Engineer: The target is an ACT domain-containing protein from Sphingomonadaceae: MSNAVTLRVEAEGSAGLLCRLIGLLAQRDLDIPALEVRSWREGVSEITIMIEGADADAIDIIAARMQRFIGVLTVRKEGL

The starting antibody Fv, numbered sequentially along each chain, is: VH: DVQLQESGPGLVKPSQSLSLTCSVTGYSIDYSELWNWIRQFPGNKLEWMGYIYGESPTIYNPSLKNRVSITRDTSKNQFFLKLNSVTAEDTARYYCTRNGSRNPYWGQGTLVTVSA VL: DIVMTQSQKFMSTSVGDRVSITCKASQNIEQDLAWYQQKPGQSPKLLIYSASTRATGVPDRFTGSGSGTDFTLTINNMKSEDLADYFCQQYSEEPDTFGAGTKLELK

In silico complex, binder last:
């Protein structure tokens, strides 16, 4: 059992951008037990990503790197 | 609509510190956004200065040689730039920005002149 | 630092033309490339991100292409309101860096 952290991402709706976001997790060999993409409003998607196998520092780094992608509006740790 | 507005002194003497405020209206900022300072020199060259995001340490352009600090006050809906030990080469238009593509958030920019 | 090179500082063009502005990165940046338009007295406006994705509200006459190190912004059917400075920017690794810009002028 590992601590799972959920990231809630608001981003422009784009399969390419989604692929880049998931790629950051893949580069670190992290498990993604759950992934949900919902349309929030015109042109914006809400992406909910559950991540296992990373410590708190790693999650903060990943969140900052996601935010660096142009097209990402917010990245929020769930419940924090 | 969301609007960013830079403010601060337009004239700063060499060796002093430049301090700017970015005020955000139409949106309540929190720790989930990534906020940047970018400056544009005479001749149009753009330089990213750094960003603040979450509770992680702020990230700065190494070219600024640790002269820069960026801070945030969510209760005032503002974030700030401080640039120490300025010279005439720091004369530029300073923009505060937020990453995003739907309605890219750039302020109008504020001209800061460094002159004796 | 990743150096972004826009080899043409000025380009003369006419209304109706197809215009191509190039940008070269000093190392592979995959698709982490944005294009901005800046008109006099205004802040930069995002046109393209992820090398080829148009930002919201950008007309489809603006297209971006390329990946890796060589990138192109193309304006099809140039209009007078497209006369501006154009900058590329990489966001693959810190520090973010910009090209020096290309100014479109009327012939």
């Amino acid at each position: 059992m590992s601590n799972a952290v959920t990231l809630r991402v608001e981003a422009e709706g784009s399969a390419g951008l989604l692929c880049r976001l998931i790629g950051l997790l893949a580069q670190r060999d992290l498990d993604i037990p759950a992934l949900e993409v919902r349309s929030w409003r015109e042109g914006v998607s809400e992406i909910t990503i559950m991540i296992e196998g990373a410590d708190a520092d790693a999650i903060d780094i990943i969140a900052a790197r996601m935010q660096r992608f142009i097209g990402v509006l917010t990245v929020r740790k769930e419940g924090l | 609509d969301v609007q960013l507005q830079e403010s601060g002194p337009g004239l700063v003497k060499p060796s002093q510190s430049l301090s700017l405020t970015c005020s955000v209206t139409g949106y309540s900022i929190d720790y989930s956004e990534l906020w940047n300072w970018i400056r544009q020199f005479p001749g149009n060259k753009l330089e990213w200065m750094g960003y603040i995001y979450g509770e992680s340490p702020t990230i700065y352009n190494p070219s600024l040689k640790n002269r820069v600090s960026i801070t945030r006050d969510t209760s005032k809906n503002q974030f700030f730039l401080k640039l120490n030990s300025v010279t005439a080469e720091d004369t530029a238009r300073y923009y505060c920005t937020r990453n995003g593509s739907r309605n890219p958030y750039w302020g109008q920019g504020t001209l800061v002149t460094v002159s004796a | 630092d990743i150096v972004m090179t826009q080899s043409q500082k000025f380009m003369s063009t006419s209304v109706g033309d197809r215009v191509s502005i190039t940008c070269k990165a000093s190392q592979n940046i995959e698709q982490d490339l944005a294009w901005y338009q800046q008109k006099p007295g205004q802040s930069p406006k995002l046109l393209i991100y992820s090398a080829s994705t148009r930002a919201t509200g950008v007309p489809d006459r603006f297209t971006g292409s390329g990946s890796g190190t060589d990138f192109t912004l193309t304006i099809n059917n140039m209009k007078s309101e497209d006369l501006a400075d154009y900058f590329c920017q990489q966001y693959s690794e810190e520090p973010d860096t910009f090209g020096a810009g290309t100014k479109l002028e009327l012939k």

All structures and binding effects here are computed, not measured.

What does VH S101R with VL A34S/E94V do?

Analyst: VH S101 in CDR-H3 grazes target E12, I70, G71 and L73, VL A34 grazes I70, and VL E94 forms a salt bridge with R68. The variant is predicted to diminish binding sharply. It has no reliable pose, so the cause is unclear, and the starting design remains the incumbent.

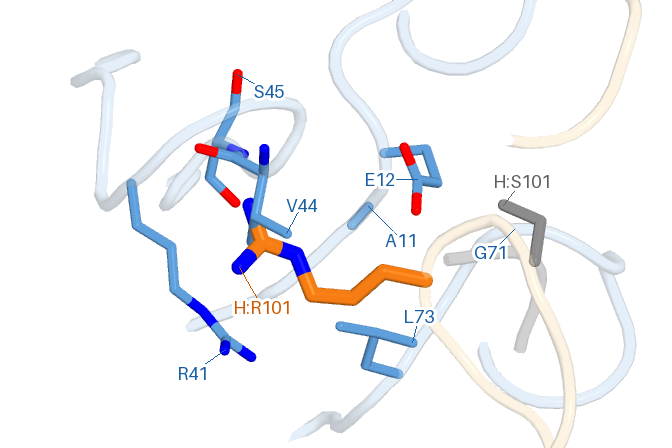
VH S101R laid onto the earlier pose near target E12, G71 and L73, with the old side chain gray, the new one orange and target residues blue. Dashes in these pictures mark polar contacts in a single prediction; the description keeps to bonds found in a majority of the models.

Engineer: What about VH S32N in CDR-H1?

Analyst: The serine hydrogen-bonds with target Q67, V75 and R76. Computed binding is essentially unchanged. Asparagine only rests against R76, suggesting those bonds are dispensable. The incumbent stays.

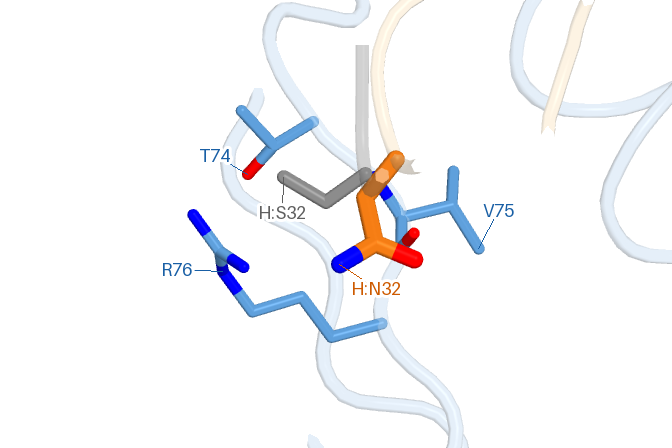
VH S32N beside target T74, V75 and R76.

Engineer: And VH R102S in CDR-H3?

Analyst: The arginine hydrogen-bonds to the backbone of target E42 and lies against G43 and V44. With serine, the modelled interface improves, making this the incumbent. VH S102 hydrogen-bonds to target E12, and VH N99 gains a bond to the R68 backbone as VL Y91 loses one. A small polar residue may let the loop settle more comfortably.

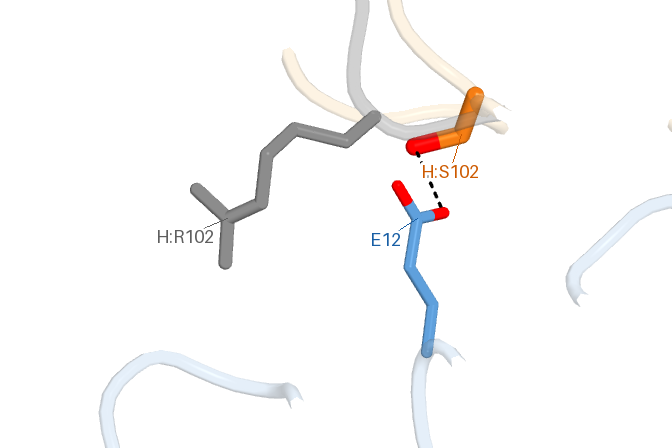
VH R102S with target E12, the old binder laid onto the new pose.

Engineer: How does VH D30T/G100Q/S102A fare?

Analyst: VH D30 pairs with target R76, G100 skims I70, G71 and L73, and S102 bonds to E12. Computed binding goes down, so none is kept. VH T30 and A102 make no lasting contact, Q100 merely brushes target I70, and N99 loses its bonds to the target backbone. Those polar losses may matter, but no single substitution can be blamed.

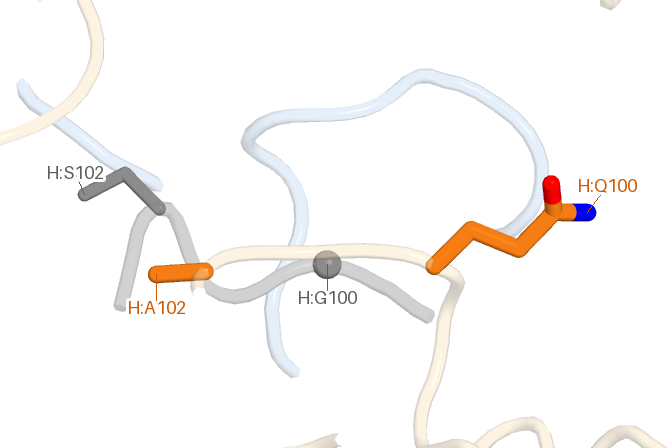
VH G100Q/S102A, the old binder laid onto the new pose, with no target residue close enough to draw.

Engineer: What happens with VH N99Q?

Analyst: This CDR-H3 asparagine hydrogen-bonds to the backbones of target Q67 and R68. The substitution is predicted to diminish binding and is dropped. Glutamine keeps only the R68 bond, probably because its extra methylene misplaces the amide.

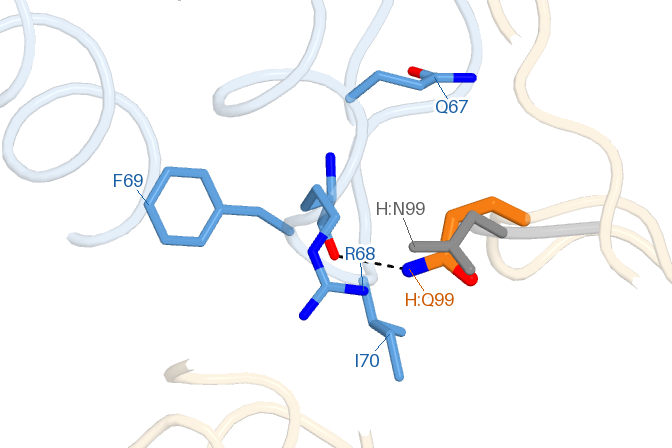
VH N99Q beside target Q67, R68, F69 and I70.

Engineer: And VH G100R?

Analyst: The glycine lightly touches target I70, G71 and L73. The modelled interface deteriorates, so glycine stays. Arginine bonds to the R68 and G71 backbones, but the pose shifts, and VH D30 and S32 lose polar contacts. Accommodating the bulk seems to cost more than the new bonds repay.

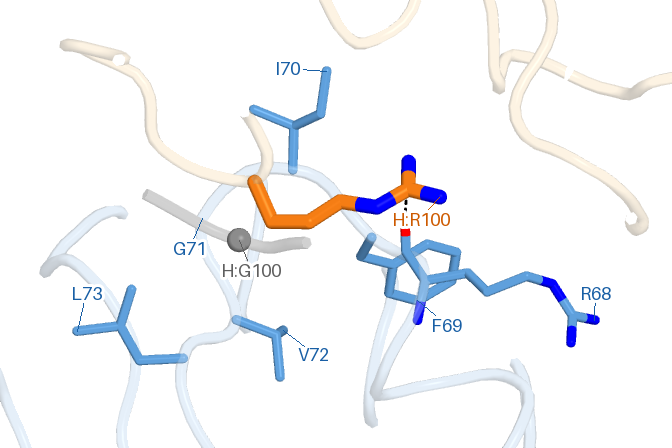
VH G100R beside target R68 through L73.

Engineer: What does VL E30F do in CDR-L1?

Analyst: The glutamate forms a salt bridge with target R20. Computed binding holds about level, and the incumbent stands. Phenylalanine lies against R20, so contact between ring and arginine plausibly replaces the charge pair.

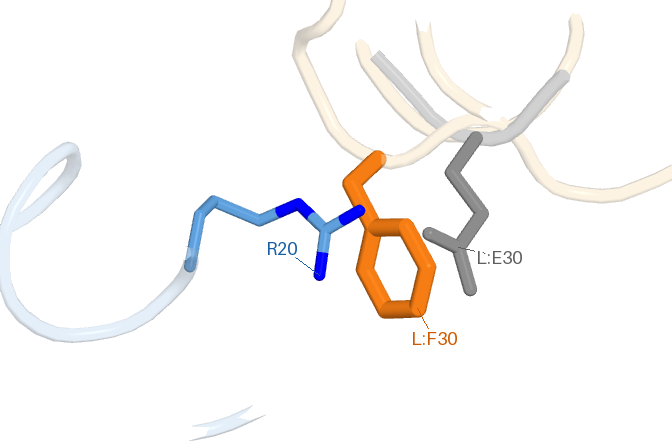
VL E30F beside target R20.

Engineer: How about VH Y51R in CDR-H2?

Analyst: The tyrosine sits against target R68. Computed binding goes down, and the variant is set aside. Arginine hardly reaches R68, while VH S32 and Y53 also lose contacts. A positive charge likely suits this arginine-rich helix less than an aromatic ring does.

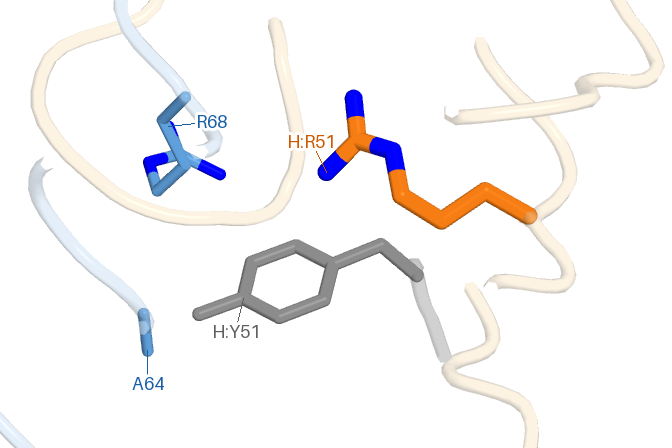
VH Y51R near target A64 and R68.

Engineer: What comes of VH S56G/S101P with VL D32T?

Analyst: VH S56 brushes target D60, and VH S101 brushes E12 and L73. VL D32 pairs with R20 and contacts F69. Together the substitutions are predicted to diminish binding, and none carries forward. The glycine loses contact, while the proline meets target L73 and gains a backbone bond with G71. The threonine touches R20 without a salt bridge, a possible cost that this combination cannot isolate.

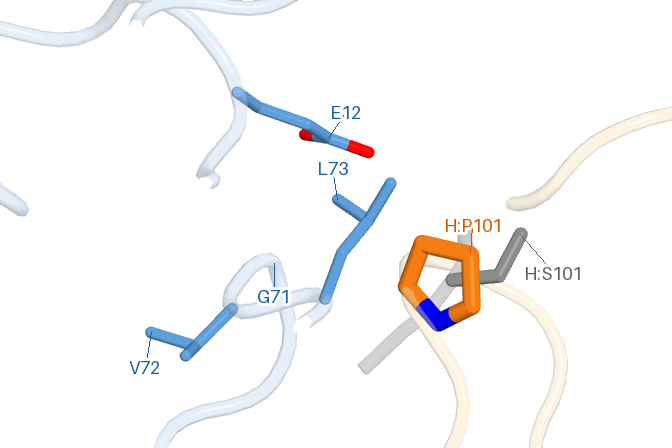
VH S101P beside target E12, G71, V72 and L73.

Engineer: And VH L34I in CDR-H1?

Analyst: Leucine nestles against target Q67 and R68. The modelled interface deteriorates severely, so leucine stays. Isoleucine touches the same residues, though VH N99 loses its R68 bond and VH S32 leaves target T74. Branching nearer the backbone may disturb its neighbours, but the contacts hardly explain so large a drop.

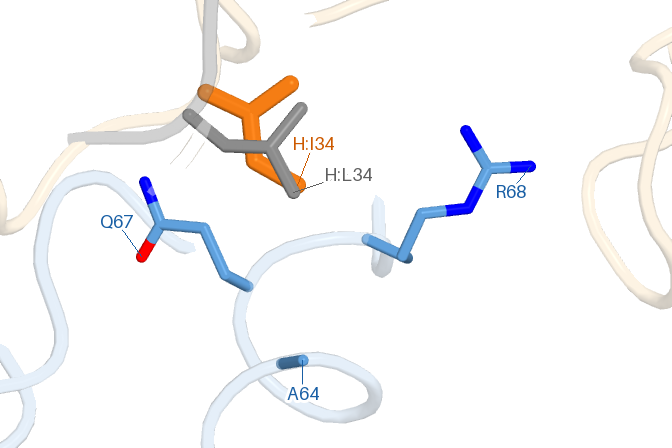
VH L34I beside target A64, Q67 and R68.

Engineer: What about VH P57V/I59E with VL E30F?

Analyst: VH P57 and I59 in CDR-H2 have no persistent target contact, and VL E30 pairs with R20. This variant is predicted to boost binding and becomes the incumbent. VH V57 meets target D60, VH E59 forms a salt bridge with R65, and VL F30 rests on R20, although VH D30 loses its pairing with R76. Since VL E30F alone is neutral, the wider CDR-H2 footprint probably helps, but the two VH effects cannot be separated.

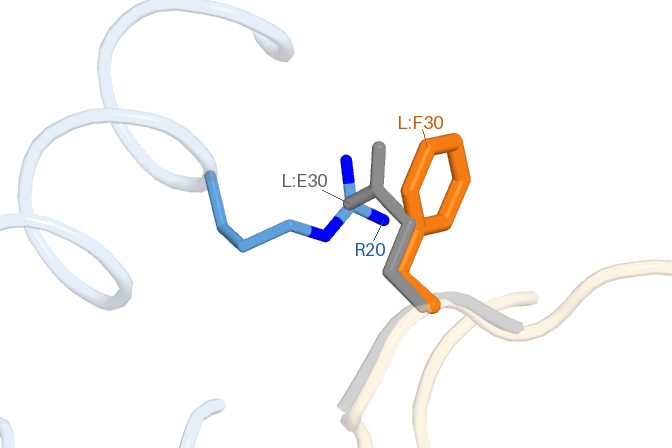
VL E30F with target R20, the old binder laid onto the new pose.

Engineer: How does VH E33L/G100V/S101I turn out?

Analyst: All three original residues graze the target, VH E33 at Q67 and L73, and G100 and S101 around V72 and L73. Computed binding goes down steeply, leaving the incumbent in place. No dependable pose emerges. Branched side chains might crowd CDR-H3, but the culprit is unknown.

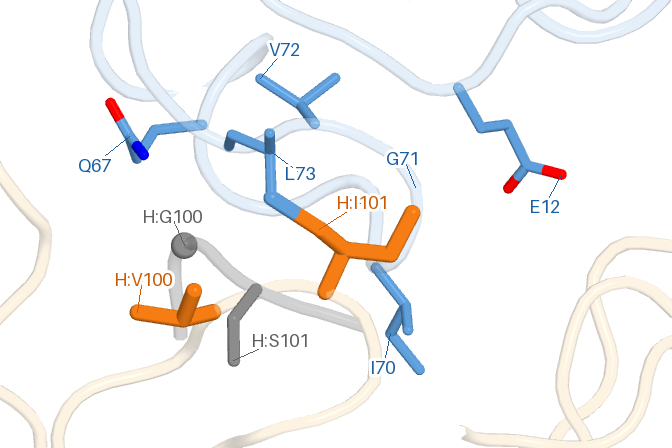
VH G100V/S101I near target E12, Q67 and I70 through L73.

Engineer: What does VL E94L do in CDR-L3?

Analyst: The glutamate lies along target R68 and forms a salt bridge with it. The modelled interface improves, giving a new incumbent. Leucine keeps the packing, VH E59 gains contact with target I61, and VH N99 bonds to the R68 backbone again. With VL D96 already supplying a countercharge, covering the arginine's aliphatic stem may be worth more than a second acid.

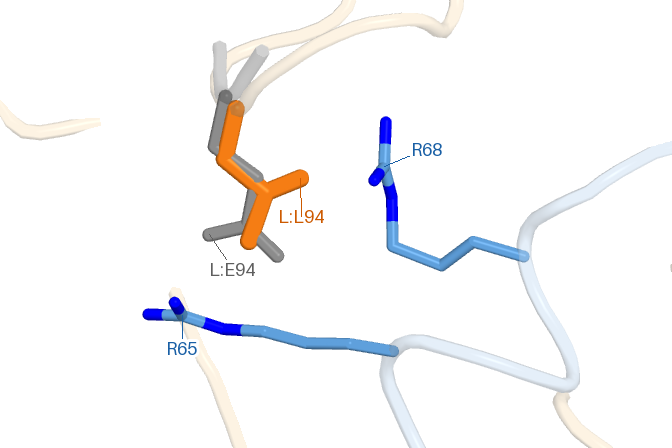
VL E94L beside target R65 and R68.

Engineer: And VH Y53N with VL S92T/D96A?

Analyst: VH Y53 covers target A63, A64 and Q67 and hydrogen-bonds to the V75 backbone. VL S92 bonds to R20, and VL D96 pairs with R68. The combination is predicted to diminish binding and is not kept. Asparagine and threonine make only glancing contacts, and alanine makes no steady one. Losing the ring, the hydrogen bonds or the salt bridge could each contribute.

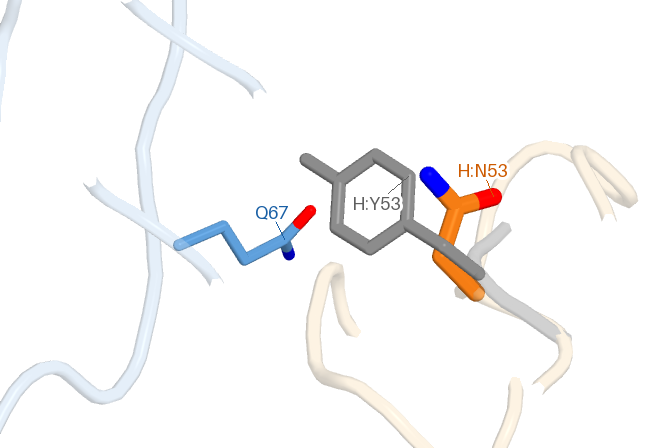
VH Y53N with target Q67, the old binder laid onto the new pose.

Engineer: What happens with VH Y51K?

Analyst: The tyrosine now rests against both target A64 and R68. Computed binding goes down drastically, and the incumbent holds. There is no trustworthy pose, but as with arginine, trading the ring for a positive charge near target R65 and R68 seems unfavorable.

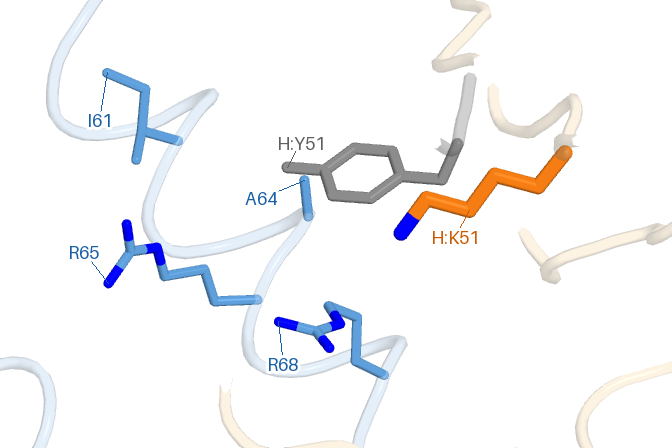
VH Y51K near target I61, A64, R65 and R68.

Engineer: Which design is best overall?

Analyst: The one carrying VH P57V/I59E/R102S and VL E30F/E94L. It has a confidently modelled interface and is predicted to bind far better than the start: VH: DVQLQESGPGLVKPSQSLSLTCSVTGYSIDYSELWNWIRQFPGNKLEWMGYIYGESVTEYNPSLKNRVSITRDTSKNQFFLKLNSVTAEDTARYYCTRNGSSNPYWGQGTLVTVSA VL: DIVMTQSQKFMSTSVGDRVSITCKASQNIFQDLAWYQQKPGQSPKLLIYSASTRATGVPDRFTGSGSGTDFTLTINNMKSEDLADYFCQQYSELPDTFGAGTKLELK

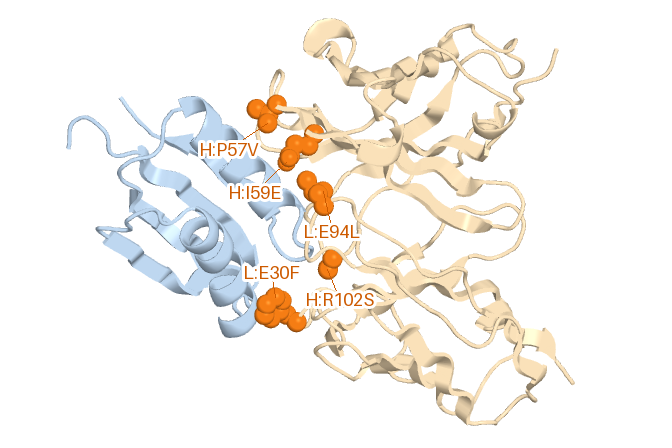
The final complex, target pale blue and binder pale orange, with side chains that differ from the start as orange spheres.

Engineer: What does this target want from a binder?

Analyst: The predictions favor surrounding target R68 with leucines at VH 34 and VL 94, tyrosine at VH 51 and an acid at VL 96, while asparagine at VH 99 bonds to its backbone. Along the same helix, the best design places VH Y53 over target A63 and A64, VH V57 at D60 and VH E59 opposite R65. VL L46, Y49 and Y91 cover target I70. Target R20 pairs with VL D32 and accepts either an acid or a ring at VL 30.

They also favor a compact CDR-H3, with glycine at VH 100 and serine over arginine at VH 102. They argue against positive charge at VH 51, and against even the conservative substitutions VH L34I and N99Q.